Reading a minibinder's interface with a hemerythrin-like protein

The target is a hemerythrin-like domain-containing protein from Actinomycetota. Its binding site is mostly helical, with hydrophobic side chains bordered by charged ones and a short loop at one edge.

Target sequence: MSLVQWSDDLKTGVCGVDCQHKALIRMLSGLYSIAEKSQDREVVSEAASLLADFVVEHFQCEEKTMRDIVYPAYESHKKQHDEFACKVAEIVQHFDESGDNGSLTTSVQSYMVPWLIEHFTKTDKEMAGFIAGGPSGKAA

Starting binder, 91 residues: MSLREVARKILRFFRFSKLMDMTAEEFAEIILAYLIFNNPNYRELMRELKRLVSESDDPEDYRKKLEEAEEYLPEEIRELRRELRRRRRRR

In silico complex, binder last:
């Protein structure tokens, strides 16, 4: 059963960002499913690690874009990124120490999913709007 | 990140694509996301992936999964390249 699915409502209009967001949504759903079904702690830990790594890489990509375009709200946007990435790392470390699948699925469902949906639909859409309407920017 | 590092990260997803019941299109989206992160040459990336797959713990399964995903990558790559060109000119 899928915890969360990609929908066009999540699109920012920036193709590269939307591609990475779609992948993140799929990985969240996949991690939740693996943690519900698998008794193999190493498989669950590796899936969680893959998600954490992808989150960091995605945020770094957005941050580079924001620096390149001199995005006015860069610092506040990055602060959200840093807080989420830190929390994800804590969640993954907790699983590595405890092996507690239930705690992991709860963290995915109750923290990661709603955080990312809000970030995608508000903070990232603000960035996408600046990219489209900035001094030299045009959405295509 | 080097092209080899990109390919190794993509390789980590083969085991999980089966566990997650990913479609070939979904797996291609993972490959595309890593292209966006690193902007490597598509042909060189696919060549390195194929080399790593041949050395993996399940070469037949990974090769099949990669071949199925390749059907989706040319169109995904065209869309990405159009977006990147627009952002460079329009920023």
């Amino acid at each position: 059963m899928s915890l969360v699915q990609w929908s066009d409502d999540l699109k920012t209009g920036v193709c590269g960002v939307d591609c990475q967001h779609k992948a993140l949504i799929r990985m969240l759903s996949g991690l939740y499913s693996i943690a519900e079904k698998s008794q193999d702690r190493e498989v669950v830990s590796e899936a969680a690690s893959l998600l954490a790594d992808f989150v960091v890489e995605h945020f770094q990509c957005e941050e580079k874009t924001m620096r390149d375009i001199v995005y006015p709200a860069y610092e506040s946007h990055k602060k959200q990124h840093d807080e989420f990435a830190c929390k994800v790392a804590e969640i993954v470390q907790h699983f590595d120490e405890s092996g507690d699948n239930g705690s992991l699925t709860t963290s995915v469902q109750s923290y990661m999913v709603p955080w990312l949906i809000e970030h995608f639909t508000k903070t990232d859409k603000e960035m996408a709007g600046f990219i489209a309407g900035g001094p030299s920017g045009k959405a295509a | 990140m080097s092209l080899r590092e990109v390919a190794r990260k993509i390789l980590r997803f083969f085991r999980f694509s089966k566990l997650m019941d990913m479609t070939a299109e979904e797996f291609a989206e993972i490959i595309l996301a890593y292209l966006i992160f690193n902007n490597p040459n598509y042909r060189e990336l696919m060549r390195e992936l194929k080399r790593l797959v041949s050395e993996s713990d399940d070469p037949e399964d990974y090769r099949k999964k990669l071949e199925e995903a390749e059907e989706y990558l040319p169109e995904e790559i065209r869309e990405l390249r159009r977006e990147l060109r627009r952002r460079r000119r329009r920023r």

All structures and effects here are computed, with no laboratory measurement behind them. Each mutant is compared with the parent, the best design so far. Three-letter names such as Phe54 belong to the target unless marked as the binder's.

1. What happens on swapping arginine 87 to glutamate and arginine 91 to glutamine? The first, in the binder's fourth helix, grazes Val14 and Thr65; the second, at its tail, makes a backbone hydrogen bond to Ser136. Prediction: the mutant is more likely to bind, by the model, and becomes the parent. The glutamine has no lasting contact, but the glutamate rests on Cys15 and hydrogen-bonds to its backbone. A carboxylate suits an exposed backbone NH, which may explain the pair's gain.

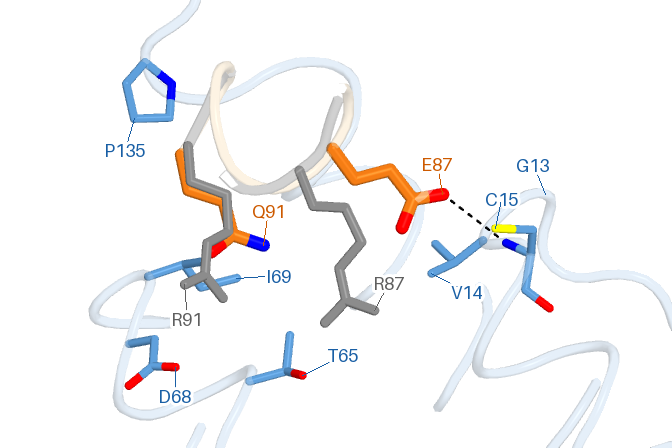
Arginine 87 to glutamate and arginine 91 to glutamine near Val14 and Cys15, with old side chains gray, new ones orange and target residues blue. In every panel, a dashed line is a polar contact in that particular model; the discussion ignores those that don't recur across predictions.

2. How about leucine 19 to isoleucine, in the first helix, with isoleucine 30 to phenylalanine, in the second? The old residues touch Ile34 and Ala23, respectively. Prediction: the model finds binding less likely, so the parent stays. The new isoleucine adds Val43 and the ring adds Met27, yet extra contact does not help. Perhaps one of the new shapes fits poorly between the helices.

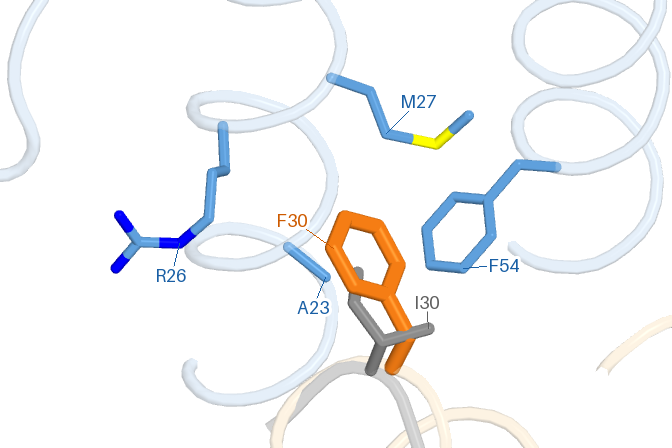
Isoleucine 30 to phenylalanine, with Ala23, Arg26, Met27 and Phe54.

3. What follows from glutamate 29 to aspartate and proline 40 to alanine? The glutamate forms a salt bridge with Lys22, while the proline sits in a loop with no stable target contact. Prediction: this mutant is more likely to bind, by the model, and is carried forward. The shorter aspartate only brushes Cys19 and Lys22, and the alanine makes no steady contact. The contacts do not explain the gain.

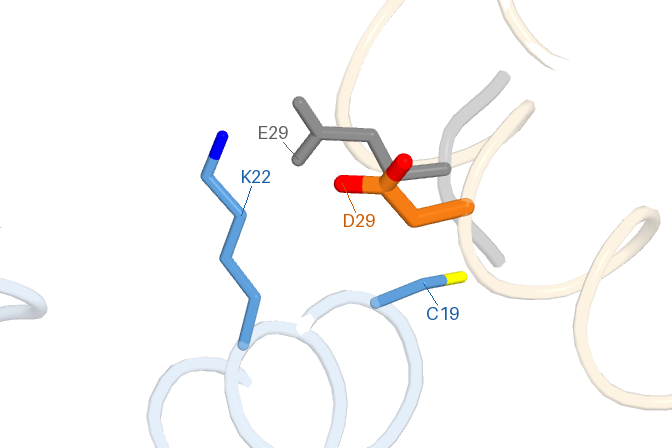
Glutamate 29 to aspartate beside Cys19 and Lys22.

4. What of phenylalanine 16 to valine with leucine 80 to tyrosine? The first-helix ring lies against Met27, Ile34, Ala47 and Leu50; the fourth-helix leucine skims Cys15 and Gly16. Prediction: the modelled chance of binding is about the same, and the parent stays. Valine touches only Glu46, while tyrosine settles on Cys15 and Gly16. A loss at one end may offset a gain at the other.

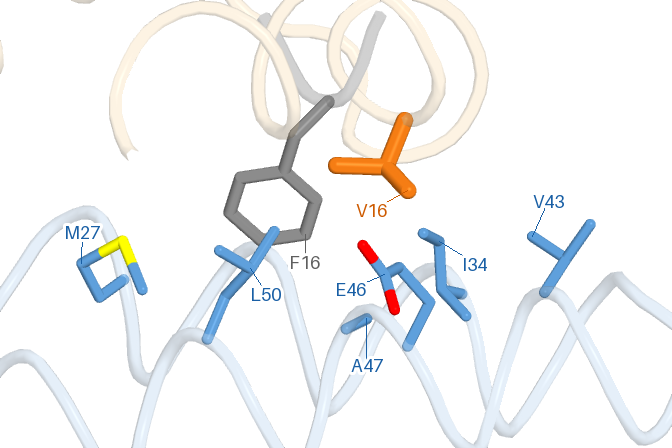
Phenylalanine 16 to valine among Met27, Ile34, Glu46, Ala47 and Leu50.

5. And if phenylalanine 16 to valine comes with alanine 33 to glycine? The ring covers the same hydrophobic patch, and the second-helix alanine sits on Phe54. Prediction: the mutant is less likely to bind, by the model, and is dropped. Valine reaches Glu46, Ala47 and Leu50, but glycine hardly meets Phe54. Trimming both positions may cost too much packing in this parent.

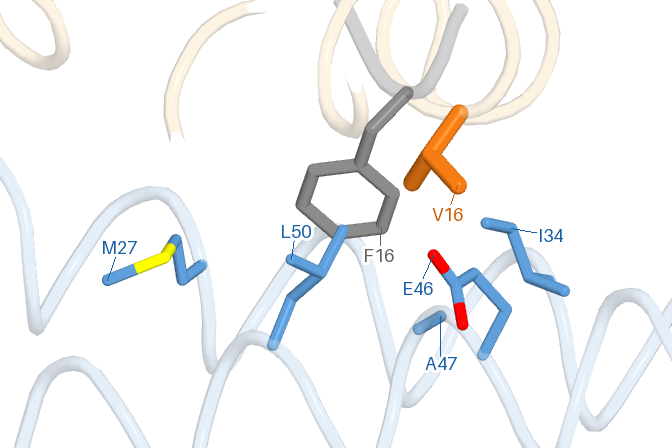
Phenylalanine 16 to valine, with Met27, Ile34, Glu46, Ala47 and Leu50.

6. What comes of glutamate 26 to aspartate with leucine 80 to tyrosine? The second-helix glutamate pairs with Arg26, and the leucine lightly touches Cys15 and Gly16. Prediction: the model sees little difference, leaving the parent in place. Aspartate keeps the salt bridge and tyrosine lies on Gly16. Arg26 seems to accept either length of acid.

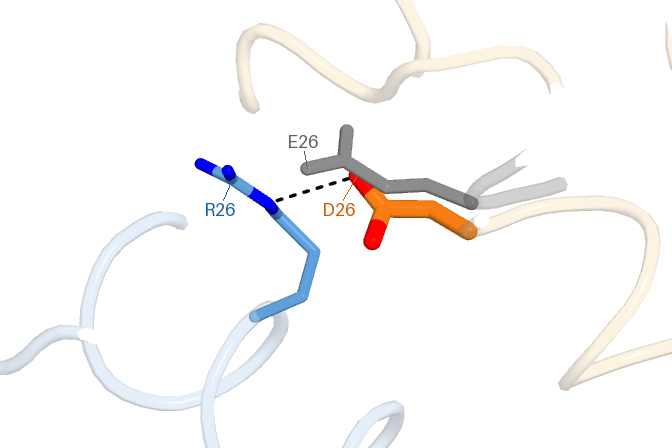
Glutamate 26 to aspartate opposite Arg26.

7. What about arginine 12 to lysine, isoleucine 36 to phenylalanine, phenylalanine 37 to tyrosine and glutamate 83 to tyrosine? The arginine bridges to Glu46 and Asp53, hydrogen-bonds to Ser49 and touches Leu50. The isoleucine grazes Gly16, Gln20 and Cys61, the phenylalanine nestles among Gln20, Phe54, Glu57, His58 and Cys61, and the glutamate touches Cys15. Prediction: binding is far less likely, by the model, and the mutant is discarded. Lysine keeps only Leu50, the ring at 37 keeps only Glu57 and Cys61, and position 83 loses contact, though the ring at 36 gains Gly16 and Cys19. Losing arginine's polar network and the packing on Phe54 could both matter, but neither is isolated.

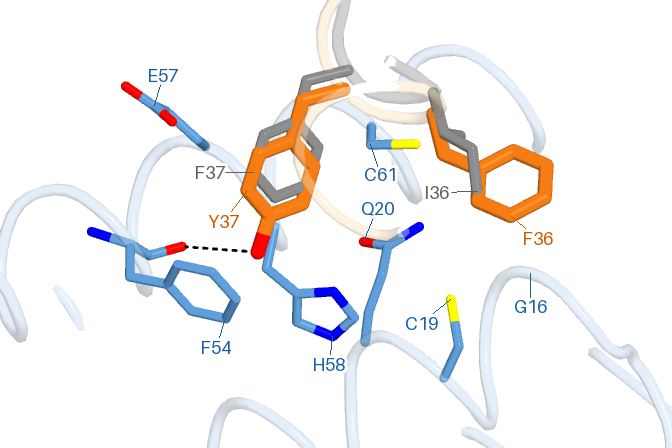
Phenylalanine 37 to tyrosine and isoleucine 36 to phenylalanine, with Gly16, Cys19, Gln20, Phe54 and Glu57.

8. How does isoleucine 30 to phenylalanine fare with glutamate 87 to alanine? In this parent the isoleucine only skims Ala23, Met27 and Phe54, and the glutamate grazes Ile131. Prediction: the model rates binding far less likely, so neither swap is kept. The ring presses on Met27 and Phe54, alanine has no stable contact, and the binder's Arg12 loses Glu46. Both mutants with a ring at 30 do worse, suggesting crowding, though losing the acid may contribute.

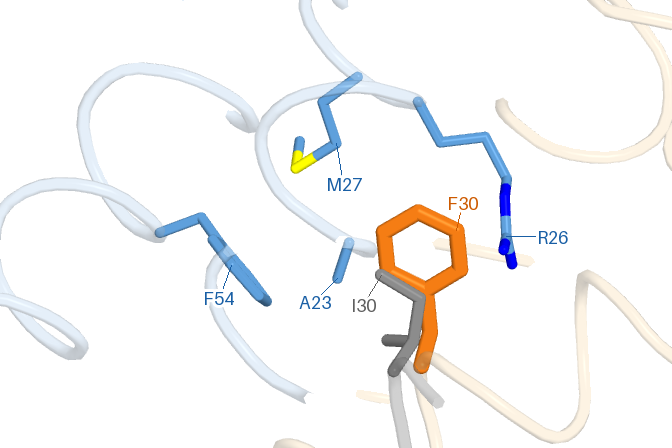
Isoleucine 30 to phenylalanine facing Ala23, Arg26, Met27 and Phe54.

9. What results from glutamate 26 to aspartate, phenylalanine 37 to tryptophan, leucine 80 to aspartate and glutamate 83 to alanine? In order, the old residues pair with Arg26, fill the pocket by Phe54, brush Cys15 and Gly16, and rest on Cys15. Prediction: the mutant is about as likely to bind, by the model, and the parent stays. The bridge to Arg26 survives, tryptophan keeps the pocket contacts and hydrogen-bonds to Gln20, and positions 80 and 83 let go. The pocket apparently has room for a larger ring.

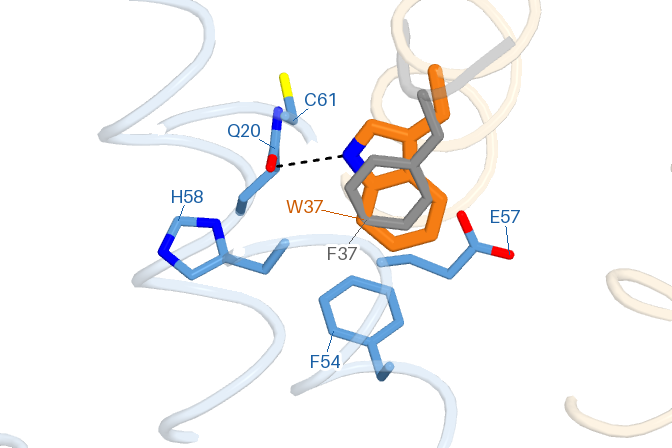
Phenylalanine 37 to tryptophan among Gln20, Phe54, Glu57, His58 and Cys61.

10. What if alanine 33 to glycine joins phenylalanine 37 to isoleucine? Both old residues touch Phe54, and the ring also meets Gln20, Glu57, His58 and Cys61. Prediction: the model's outlook hardly moves, and the parent is retained. Glycine makes only glancing contacts, while isoleucine keeps all the ring's partners but Cys61. Hydrophobic bulk seems sufficient at 37, aromatic or not.

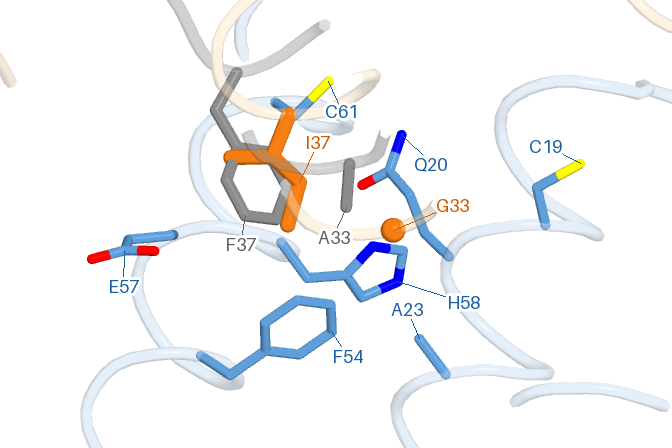
Phenylalanine 37 to isoleucine and alanine 33 to glycine near Gln20, Ala23, Phe54 and His58.

11. What do arginine 15 to tyrosine and leucine 32 to phenylalanine do? The first-helix arginine grazes Val43, and the second-helix leucine leans on Cys19. Prediction: binding is no more or less likely, by the model, so the parent stays. Each ring repeats its predecessor's contact, probably because these positions lie at the rim, where extra bulk finds little to cover.

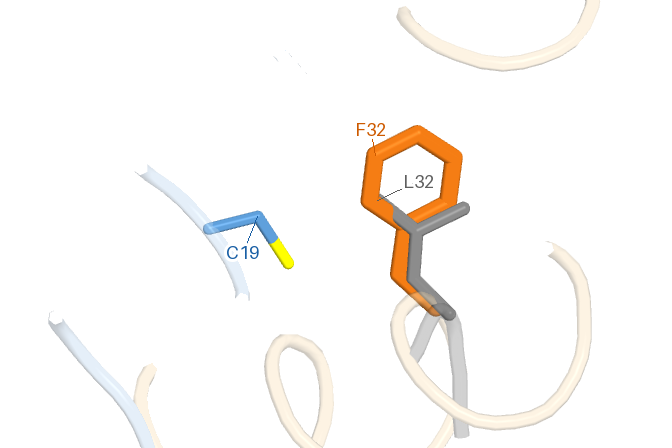
Leucine 32 to phenylalanine beside Cys19.

12. How about phenylalanine 13 to valine with aspartate 21 to proline? The first-helix ring lies on Met27 and Leu50, and the aspartate, in the following loop, brushes Arg26. Prediction: the model puts the mutant about level with the parent, which stays. Valine hardly reaches the ring's partners, while proline's backbone hydrogen-bonds to Arg26. The loop's gain might balance the lost packing.

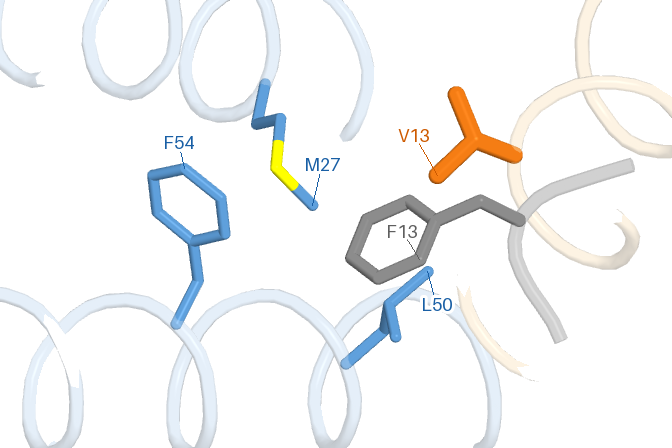
Phenylalanine 13 to valine near Met27, Leu50 and Phe54.

13. What follows from phenylalanine 16 to valine, tyrosine 34 to leucine, phenylalanine 37 to isoleucine and leucine 80 to tyrosine? The ring at 16 covers the patch around Leu50, those at 34 and 37 meet Phe54, and the leucine skims Cys15 and Gly16. Prediction: the mutant is more likely to bind, by the model, and becomes the parent. Valine touches Glu46, the new leucine and isoleucine both hold Phe54, and tyrosine covers Cys15 and Gly16. The binder's Asp29 also gains a salt bridge to Arg26. Smaller side chains may let the helices seat better. Only the swap at 34 is new, but it could depend on the others.

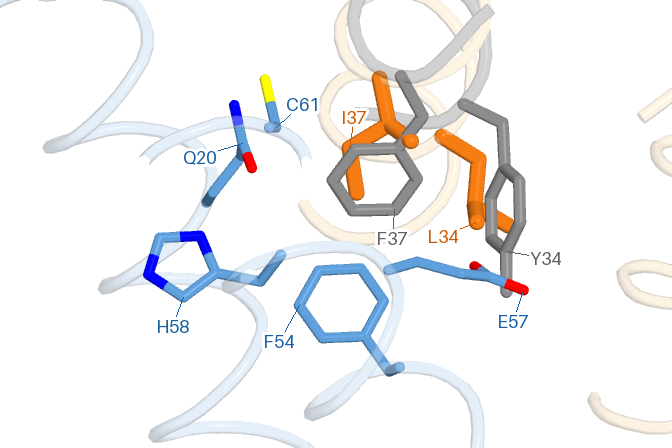
Phenylalanine 37 to isoleucine and tyrosine 34 to leucine, with Gln20, Phe54, Glu57 and His58.

14. What about methionine 20 to leucine with glutamate 87 to isoleucine? The methionine, ending the first helix, lies on Gly30 and Ile34; the glutamate touches Val14 and Cys15 and hydrogen-bonds to the latter's backbone. Prediction: the modelled likelihood of binding falls, and the parent stays. Leucine keeps methionine's partners, but isoleucine only brushes Val14 and Cys15. Its side chain cannot hydrogen-bond, which is the likelier cause.

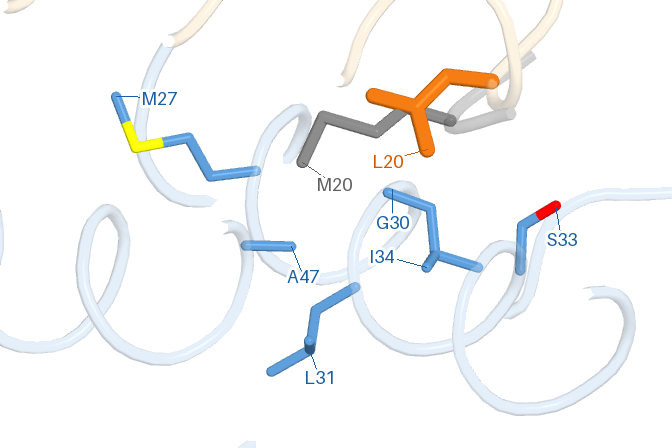
Methionine 20 to leucine near Met27, Gly30 and Ile34.

15. What happens with aspartate 29 to glutamate, tyrosine 80 to leucine, glutamate 87 to arginine and glutamine 91 to arginine? The aspartate touches Lys22 and bridges to Arg26, the tyrosine covers Cys15 and Gly16, the glutamate bonds to the Cys15 backbone, and the glutamine grazes Ile131. Prediction: these reversions make binding far less likely, by the model, and are dropped. Glutamate at 29 bridges to both Lys22 and Arg26, leucine keeps only Cys15, and position 91 has no lasting contact. Arginine at 87 touches Val14 and bonds to the Gly13 backbone instead. Losing the acid's hold on Cys15 is again a plausible cause.

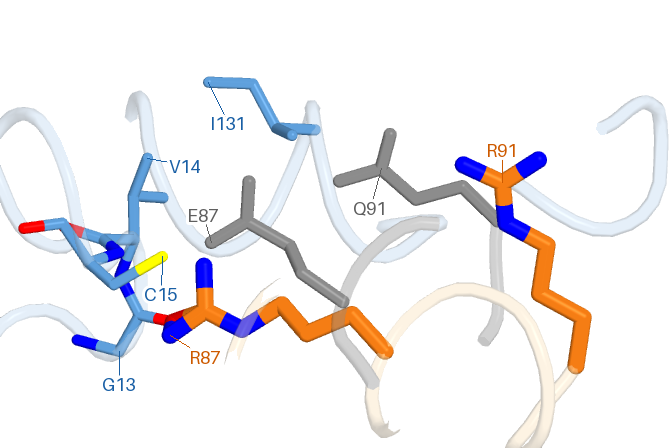
Glutamate 87 to arginine and glutamine 91 to arginine, with Gly13, Val14, Cys15 and Ile131.

16. And glutamine 91 to arginine with glutamate 26 to aspartate? The glutamine brushes Ile131, and the glutamate pairs with Arg26. Prediction: the model finds binding about as likely, so the parent stays. Arginine only skims Ile131 and Ala132, and aspartate preserves the bridge. The tail seems to matter little, which points toward position 87 for the first mutant's gain.

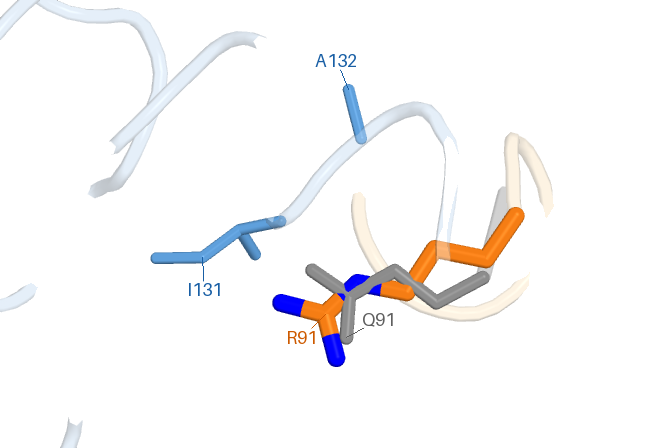
Glutamine 91 to arginine beside Ile131 and Ala132.

17. What of serine 17 to histidine with glutamate 26 to aspartate? The first-helix serine has no stable target contact, while the glutamate bridges to Arg26. Prediction: the chance of binding is essentially unchanged, by the model, and the parent remains. Histidine finds no partner either and the bridge persists, so the interface has little reason to respond.

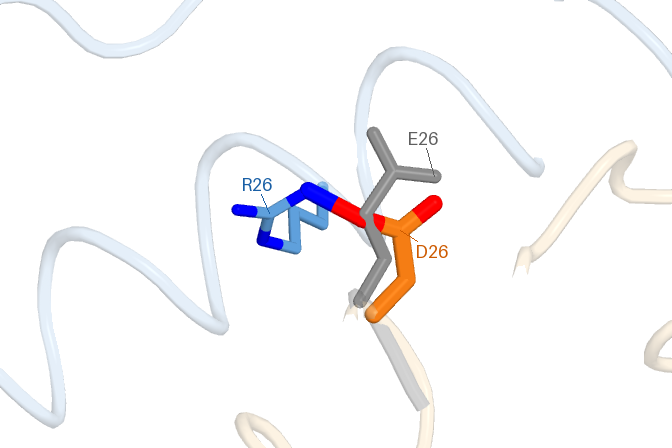
Glutamate 26 to aspartate, with Arg26.

18. What comes of glutamate 26 to aspartate with alanine 33 to glycine? The glutamate pairs with Arg26, and the alanine sits against Gln20 and Phe54. Prediction: the model sees no clear change, and the parent stands. The bridge holds, while glycine only grazes its neighbours. The binder's Ile36 and Ile37 pick up Gln20 and His58, respectively, perhaps making up for the missing methyl group.

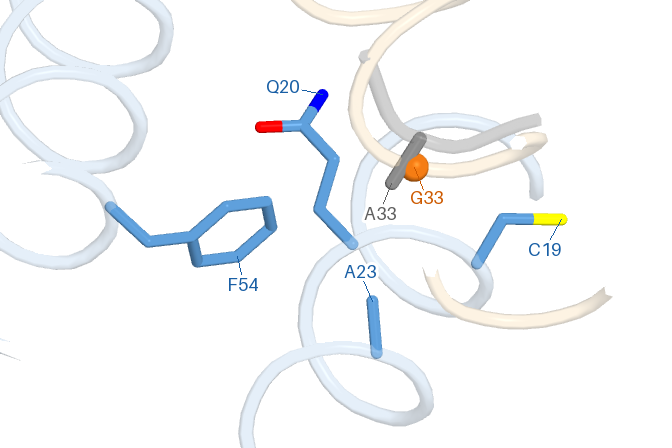
Alanine 33 to glycine near Cys19, Gln20, Ala23 and Phe54.

The best design is mutant 13, which also carries the swaps of mutants 1 and 3. By the model, it is far more likely to bind than the starting binder, and its predicted interface is confident.

Final binder: MSLREVARKILRFFRVSKLMDMTAEEFADIILALLIINNANYRELMRELKRLVSESDDPEDYRKKLEEAEEYLPEEIREYRRELRRERRRQ

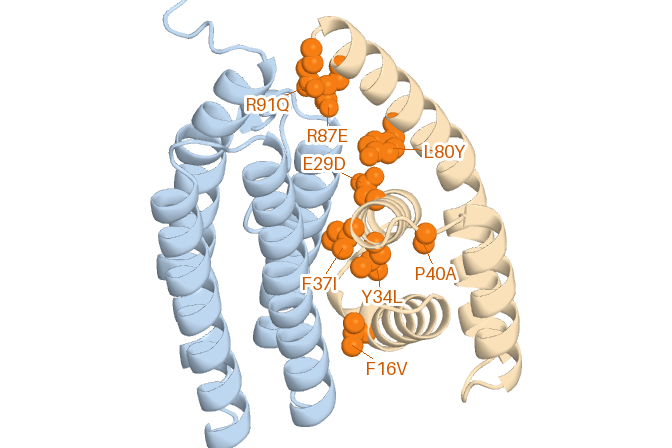
The final complex, with the target pale blue, the binder pale orange and side chains that differ from the start as orange spheres.

What does this target want? The predictions favor a hydrophobic core of moderate bulk: the binder's Ile30 against Ala23 and Met27, its Ala33, Leu34 and Ile37 around Phe54, and its Leu19 and Met20 on Ile34. The binder's Phe13 covers Met27 and Leu50, though valine is tolerated there in one pairing. Around that core they favor complementary charges: arginine at 12 for Glu46 and Asp53, lysine at 9 for Glu57, and acids at 26 and 29 near Arg26 and Lys22. At the edge they favor glutamate at 87 for the Cys15 backbone, with tyrosine at 80 fitting nearby.

The predictions argue against a ring at 30, replacing the acid at 87, shrinking 16 and 33 together while the rings at 34 and 37 remain, and disturbing the arginine at 12 along with the packing at 37. Each warning rests on combined swaps. Binder positions 15, 17, 32 and 91 appear more forgiving.